Editing a nanobody against a mycobacterial phosphatidylethanolamine-binding family protein

The starting design is a nanobody that sits against several strands and the N-terminal loop of a phosphatidylethanolamine-binding family protein from Mycobacterium. All structures and outcomes here are predictions, obtained by scoring modelled interfaces rather than by measurement.

Target: MPPPLRWENVPPGTESLALVVDDPDAPAGLYVHWVVTGIPPSTTGIGDGPLPQGASVSLNSAGKAEYFGPCPPAGTGVHHYRFQLYALNQPLTLASSTPAREATETIAKAATAEARIVGLFGG

Starting nanobody: QVQLVESGGGLVQPGGRLRLSCAASGFTSSIESTQWYRQSPGTERELVAAIASIFGLIDYGDSVKGRFTISRDNAKTTVYLEMNSLKPEDTATYYCSAYAGKRFYWGRGTQVTVSS

Here is the predicted structure of the unmutated complex.
Amino acid sequence: MPPPLRWENVPPGTESLALVVDDPDAPAGLYVHWVVTGIPPSTTGIGDGPLPQGASVSLNSAGKAEYFGPCPPAGTGVHHYRFQLYALNQPLTLASSTPAREATETIAKAATAEARIVGLFGG
Amino acid sequence: QVQLVESGGGLVQPGGRLRLSCAASGFTSSIESTQWYRQSPGTERELVAAIASIFGLIDYGDSVKGRFTISRDNAKTTVYLEMNSLKPEDTATYYCSAYAGKRFYWGRGTQVTVSS
């Protein structure tokens, strides 16, 4: 289950939000755990129930359109799990079949602001 | 010099409340997020709550959601943890942490003891 997230102060002019959960410290490089697009700009949180109307989940690095929780392999050290909320000044809703790399690159190019919480797991 | 100073810990009865404060100073990089971790003797350090500087993005550890509230003073680099409905299992040293410049910084900790 993804952690419940809350936020406020979405910048004026924001047309959609996107959420990316990833781990840059995975053995094969960046591992994407969750990608959500099409979040309405009036939204103030996620994870308390169904996703907001209009939201879409793209593929994680396991090739599934879902959240894959932190489970770092033993002996790989401390992992930095990043919970990232992006504000976009345009609508962006990616198909559920969109591969993780394409989804995260598209979001990053379109974002006008970004909030990040980094959690530490493993060690 | 970077400093994180926790305050507000103490002894409280079960069902009680406390407010922790974390004051940050000396940072040359923008603080991306501030978080509270806790640790009891013989246990691993556990995330309690985190708040990002942008959007006020907030996350809570499973064991405290619905009981604890993290907030930030808009005018100051101070982050608060309001702790309600305290239980004996909340007894721990609470550490303030900040993520800035791709590094974690840590305070010295403040003790919270929940006991009858």

Numbering is sequential along each chain, with no antibody scheme. The binder's CDR2 lays Phe55 and Leu57 on a largely nonpolar surface, while the backbones of Phe55 and Ile58 hydrogen-bond to those of target Glu8 and Arg6. In CDR1, Glu32 forms a salt bridge with target Arg116, and in CDR3, Tyr99 and Phe104 rest on target Val118. Each trial is compared with the template, meaning the best design so far.

The first trial is Phe55Met. Besides its backbone bond, the phenylalanine touches target Val10, Pro11, Leu85, Ala87, Ala113, Glu114 and Ala115. The edit is predicted to stabilize the complex and enters the template. Methionine keeps all these contacts, and binder Lys65 gains a salt bridge with target Asp48. The local contacts don't explain the gain, though a flexible, nonpolar chain may fit this pocket more comfortably than a rigid ring.

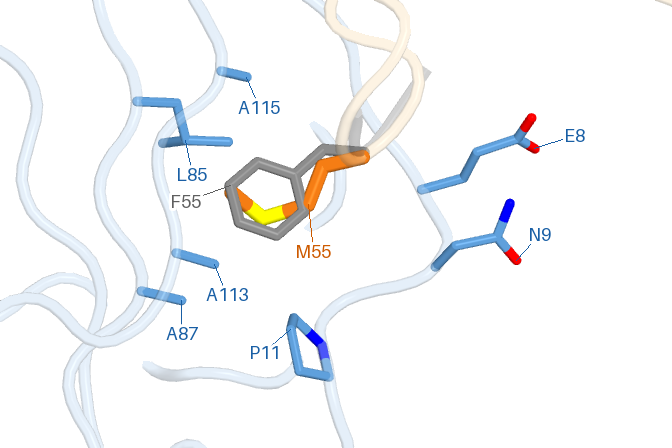
Phe55Met near target Glu8, Pro11, Leu85 and Ala113, with the old side chain gray, the new one orange and target residues blue. Only one of the repeated predictions is pictured each time, with dashes for its possible hydrogen bonds; the text counts only contacts that most of the models share.

Next is Ala52Ile, at a CDR2 alanine that only grazes target Ala115, Arg116 and Ile117. It ranks far lower and is dropped. No reliable bound arrangement emerges, so there are no new contacts to inspect. Possibly the space against this strand is too shallow for a branched side chain.

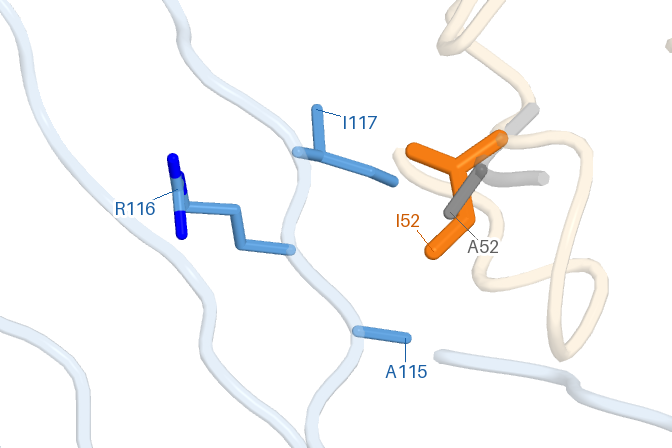
Ala52Ile beside target Ala115, Arg116 and Ile117.

Phe104Lys replaces the CDR3 ring, which in the template lies against target His80, Val118 and Leu120. The calculation disfavors it, and phenylalanine stays. Lysine finds no lasting partner, and the Lys65 salt bridge disappears, although binder Tyr37 picks up target Leu120. A positive charge may be unwelcome beside this mostly nonpolar patch.

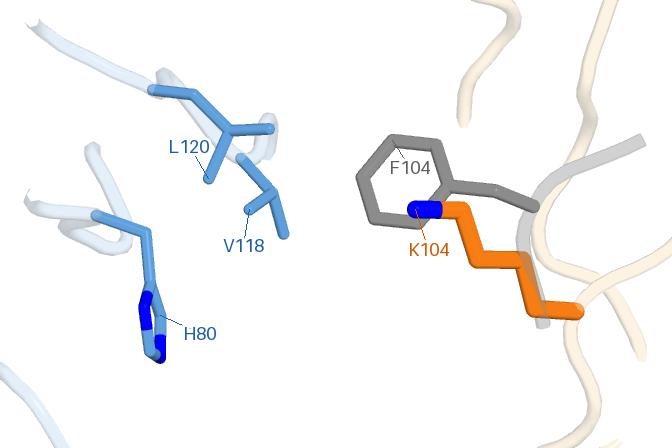
Phe104Lys with target His80, Val118 and Leu120.

Ile58Thr changes a CDR2 residue whose contact is a backbone hydrogen bond to target Arg6. The design ranks about level, so the template is unchanged. Threonine makes the same bond, and the side chain seems to contribute little in this setting.

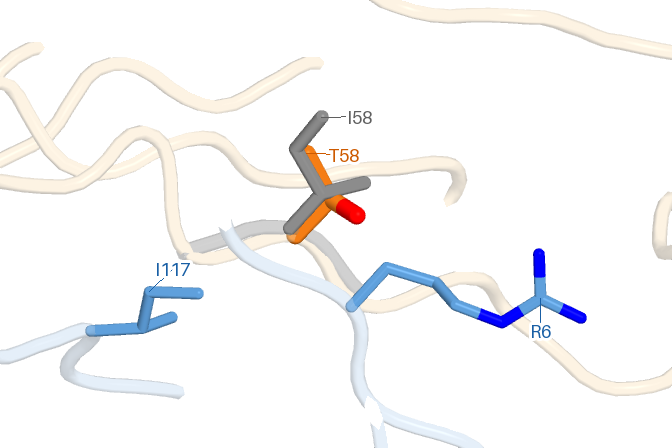
Ile58Thr near target Arg6 and Ile117.

Met55Tyr returns to the pocket where methionine touches target Val10, Pro11, Leu85, Ala87 and the stretch from Ala113 to Ala115. It is predicted to destabilize the complex severely and is discarded. The model cannot place this binder with confidence. Since phenylalanine was accommodated, the likely trouble is the added hydroxyl, which needs both room and a hydrogen-bond partner.

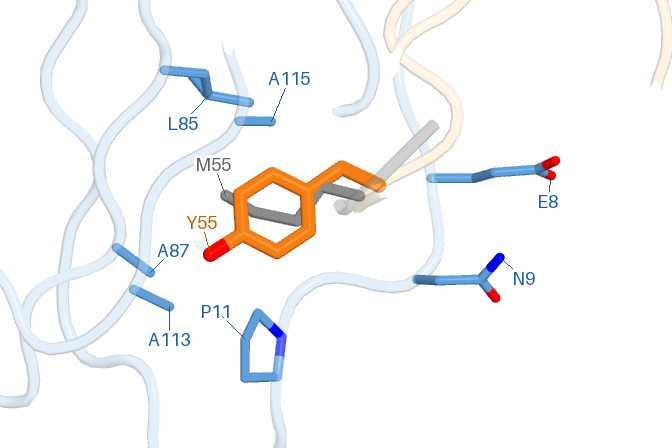
Met55Tyr among target Glu8, Pro11, Leu85, Ala87 and Ala115.

In CDR1, Ser33Tyr enlarges a residue resting on target Ile117. The result is inferior by the score, and serine is retained. Tyrosine reaches target Val118 as well, but binder Tyr99 loses that residue, Leu57 trades target Leu5 for Phe83, and the Lys65 salt bridge goes. The ring appears to gain its contact by disturbing its neighbours.

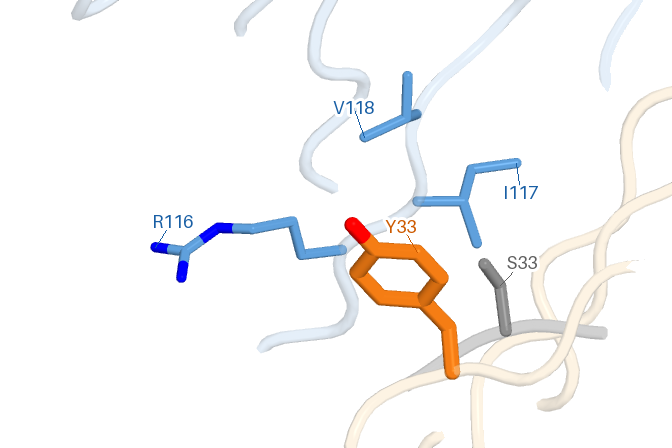
Ser33Tyr beside target Arg116, Ile117 and Val118.

Phe104Ile puts a branched chain in place of the ring on target His80, Val118 and Leu120. Predicted binding is essentially unchanged, and the edit is not kept. Isoleucine touches only His80, while binder Tyr37 meets Leu120 and some CDR2 contacts shift. The ring's packing looks replaceable.

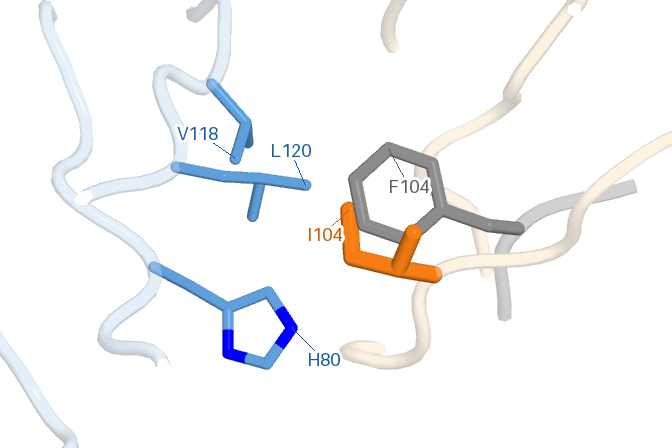
Phe104Ile with target His80, Val118 and Leu120.

Asp59Met alters a CDR2 aspartate that lies against target Leu5. It is predicted to strengthen binding, and the template becomes Phe55Met/Asp59Met. Methionine reaches target Pro3, Phe83 and Ile117. Elsewhere, binder Gln35 gains a hydrogen bond to the backbone of target Val118, and Tyr37 contacts Leu120. Burying a carboxylate among hydrocarbon groups is costly, so methionine probably both removes a penalty and fills space.

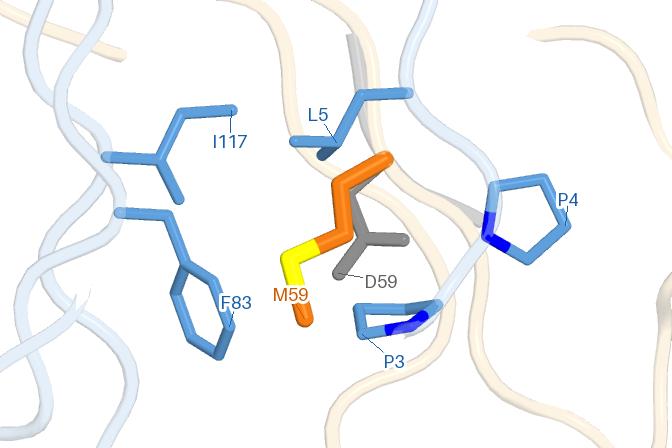
Asp59Met among target Pro3, Pro4, Leu5, Phe83 and Ile117.

Phe104Gly removes altogether the side chain covering target His80, Val118 and Leu120. The calculation has no real preference, and the template stands. Glycine makes no persistent contact, and binder Gln35 and Arg45 lose their holds on target Val118 and Leu120. That this costs so little suggests the earlier lysine suffered from its charge more than from the missing ring.

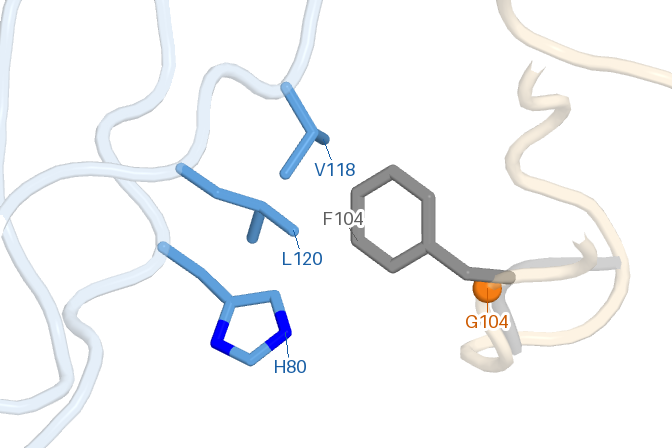
Phe104Gly with target His80, Val118 and Leu120.

Ile51Leu swaps isomers at a CDR2 position that scarcely reaches target Ile117. The two designs are comparable by the score, so isoleucine stays. Leucine is just as remote, which presumably leaves the interface indifferent.

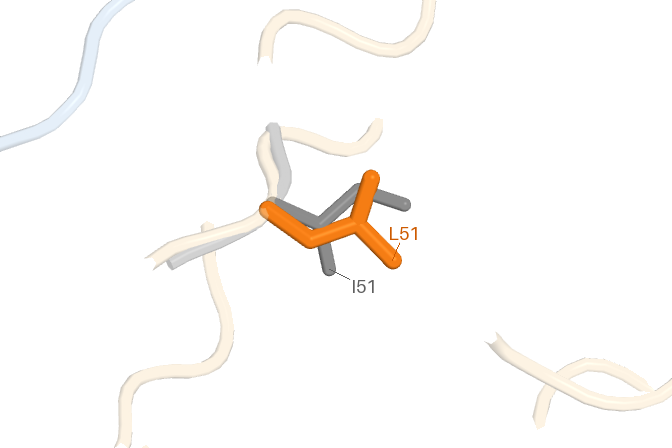
Ile51Leu, with no target residue close enough to be drawn.

Gly56Val adds a side chain where CDR2 brushes past target Arg6, Trp7 and Glu8. This design ranks lower and is set aside. Valine leans on Glu8 and bonds to its backbone, but Met55 loses its own bond there, and binder Ile54 leaves target Glu114 and Ala115. Glycine may permit a turn that valine distorts.

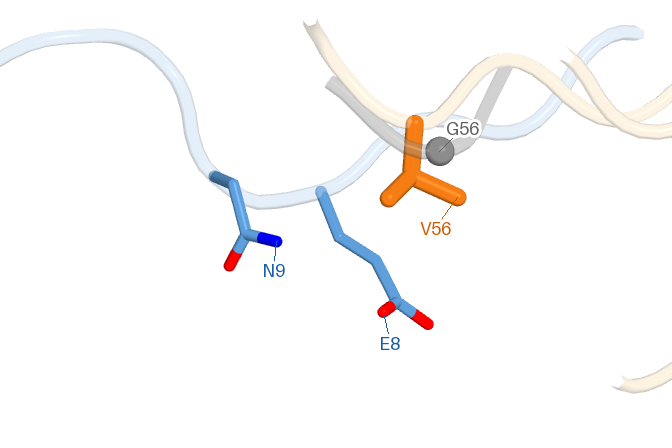
Gly56Val next to target Glu8 and Asn9.

Leu57Phe changes the CDR2 residue nestled among target Leu5, Trp7, Leu85, Ala115 and Ile117. The calculation favors it, making the template Phe55Met/Leu57Phe/Asp59Met. The ring keeps those partners and adds Leu19, Phe83 and Gln84. Binder Ile58 now packs against target Arg6, and Tyr60 forms a backbone hydrogen bond with Pro4. Leucine apparently left part of a hydrophobic cavity empty, and filling it may also seat the adjoining backbone better.

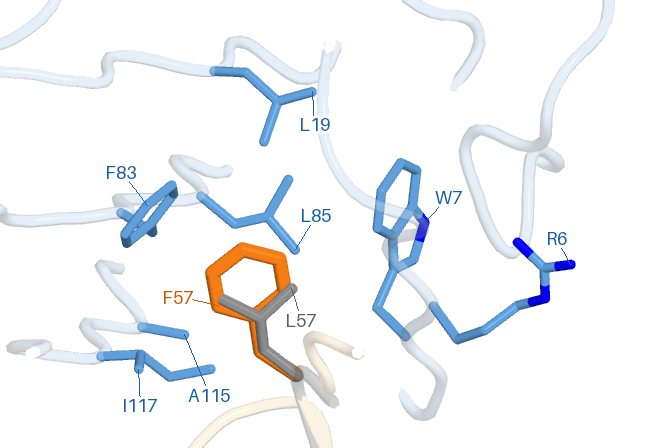
Leu57Phe among target Trp7, Leu19, Phe83, Leu85 and Ile117.

Met55Arg brings a charge to the position now touching target Val10, Pro11, Leu85, Ala87 and Ala113. It is predicted to weaken binding greatly and is rejected. Arginine keeps the Glu8 backbone bond and adds a hydrogen bond to the backbone of Asn9, but its packing shrinks to Pro11 and Ala115. Binder Tyr37 and Arg45 also lose target Leu120. One polar bond seems poor payment for vacating a nonpolar pocket.

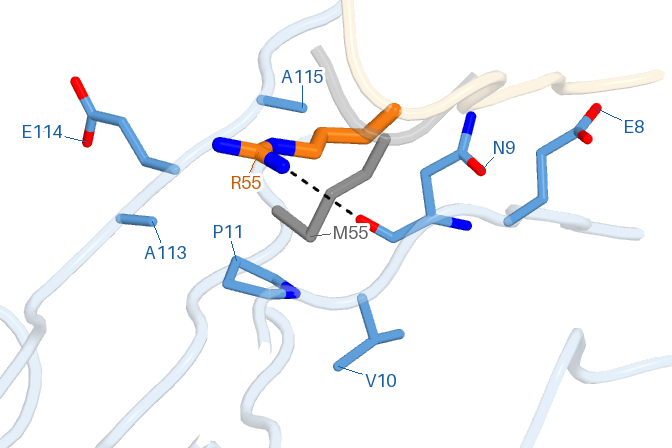
Met55Arg near target Glu8, Asn9, Val10, Pro11 and Ala115.

Phe57Pro replaces the ring that spans the cavity from target Leu5 and Trp7 to Leu19, Phe83 and Leu85. It is far inferior by the score, so phenylalanine remains. Proline reaches only Leu5, Trp7 and Ala115, and binder Gln35, Arg45 and Leu47 lose contacts farther away. It probably leaves the cavity unfilled, and its constrained backbone may add strain.

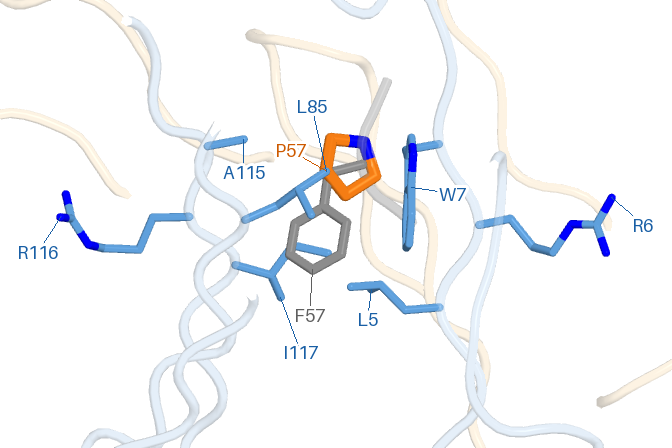
Phe57Pro near target Leu5, Trp7, Leu85, Ala115 and Ile117.

Ile58Glu changes a residue that now both packs against target Arg6 and bonds to its backbone. The ranking hardly moves, and the edit is not adopted. Glutamate preserves both contacts and adds a salt bridge to Arg6. Such a pair may earn little because water competes for both charges.

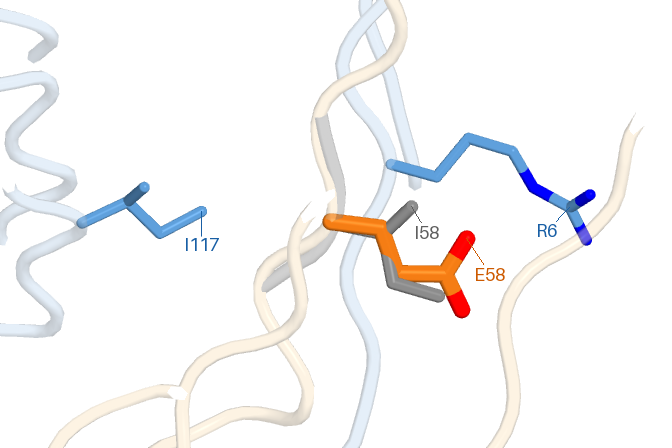
Ile58Glu near target Arg6 and Ile117.

Ile58Thr is then tried on the current template, where isoleucine has that same double contact with target Arg6. This time it is predicted to destabilize the complex, and isoleucine is kept. Threonine holds the backbone bond but loses the packing, while binder Met55 trades target Ala87 for Ala115. The edit was neutral before that packing existed, and glutamate preserved it, so side-chain reach now seems to matter.

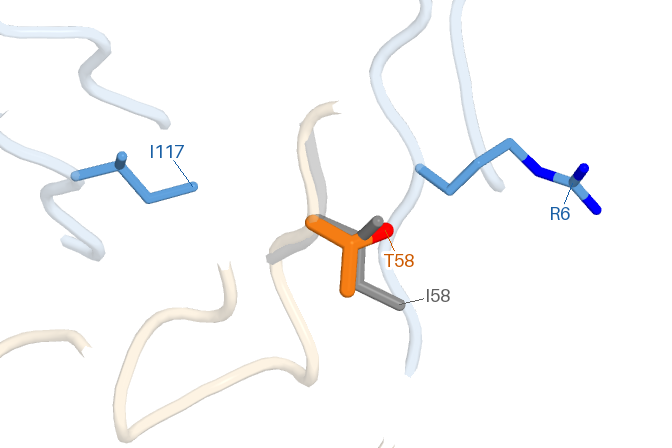
Ile58Thr on the later template, near target Arg6 and Ile117.

The best design overall is Phe55Met/Leu57Phe/Asp59Met, which ranks far higher than the start and has a confidently predicted interface.

Final nanobody: QVQLVESGGGLVQPGGRLRLSCAASGFTSSIESTQWYRQSPGTERELVAAIASIMGFIMYGDSVKGRFTISRDNAKTTVYLEMNSLKPEDTATYYCSAYAGKRFYWGRGTQVTVSS

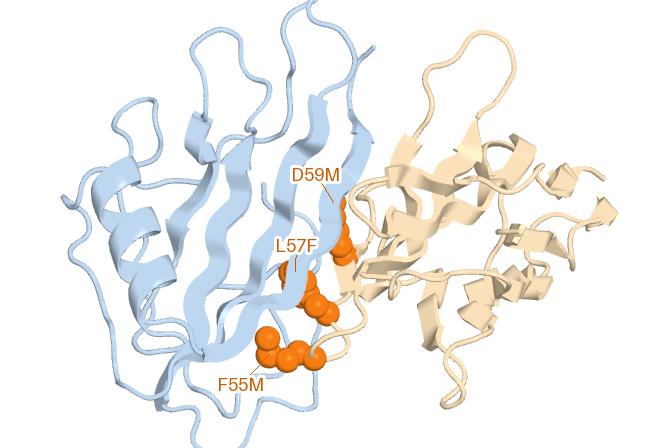
The final complex, with the target pale blue, the binder pale orange and the side chains that differ from the start as orange spheres.

For this target, the predictions favor a CDR2 that presents well-fitted nonpolar side chains at binder positions 55, 57 and 59. Position 55 does best with methionine in the pocket around target Val10, Leu85 and Ala87, and poorly with tyrosine or arginine. Position 57 prefers phenylalanine, which reaches target Leu19 and Phe83, over leucine and especially proline. Position 59 prefers methionine to aspartate against target Pro3, Phe83 and Ile117. Backbone hydrogen bonds to target Pro4, Arg6 and Glu8 accompany this packing, and position 58 does best with a side chain that can lie against Arg6.

The calculations also favor keeping binder Ser33, Ala52 and Gly56 small, since the bulkier replacement tried at each ranks lower. Position 51 accepts leucine, and position 104 tolerates losing its ring but not gaining a lysine. Added polar contacts bring no predicted benefit by themselves, and giving up the nonpolar fit of CDR2 to obtain one is the trade to avoid.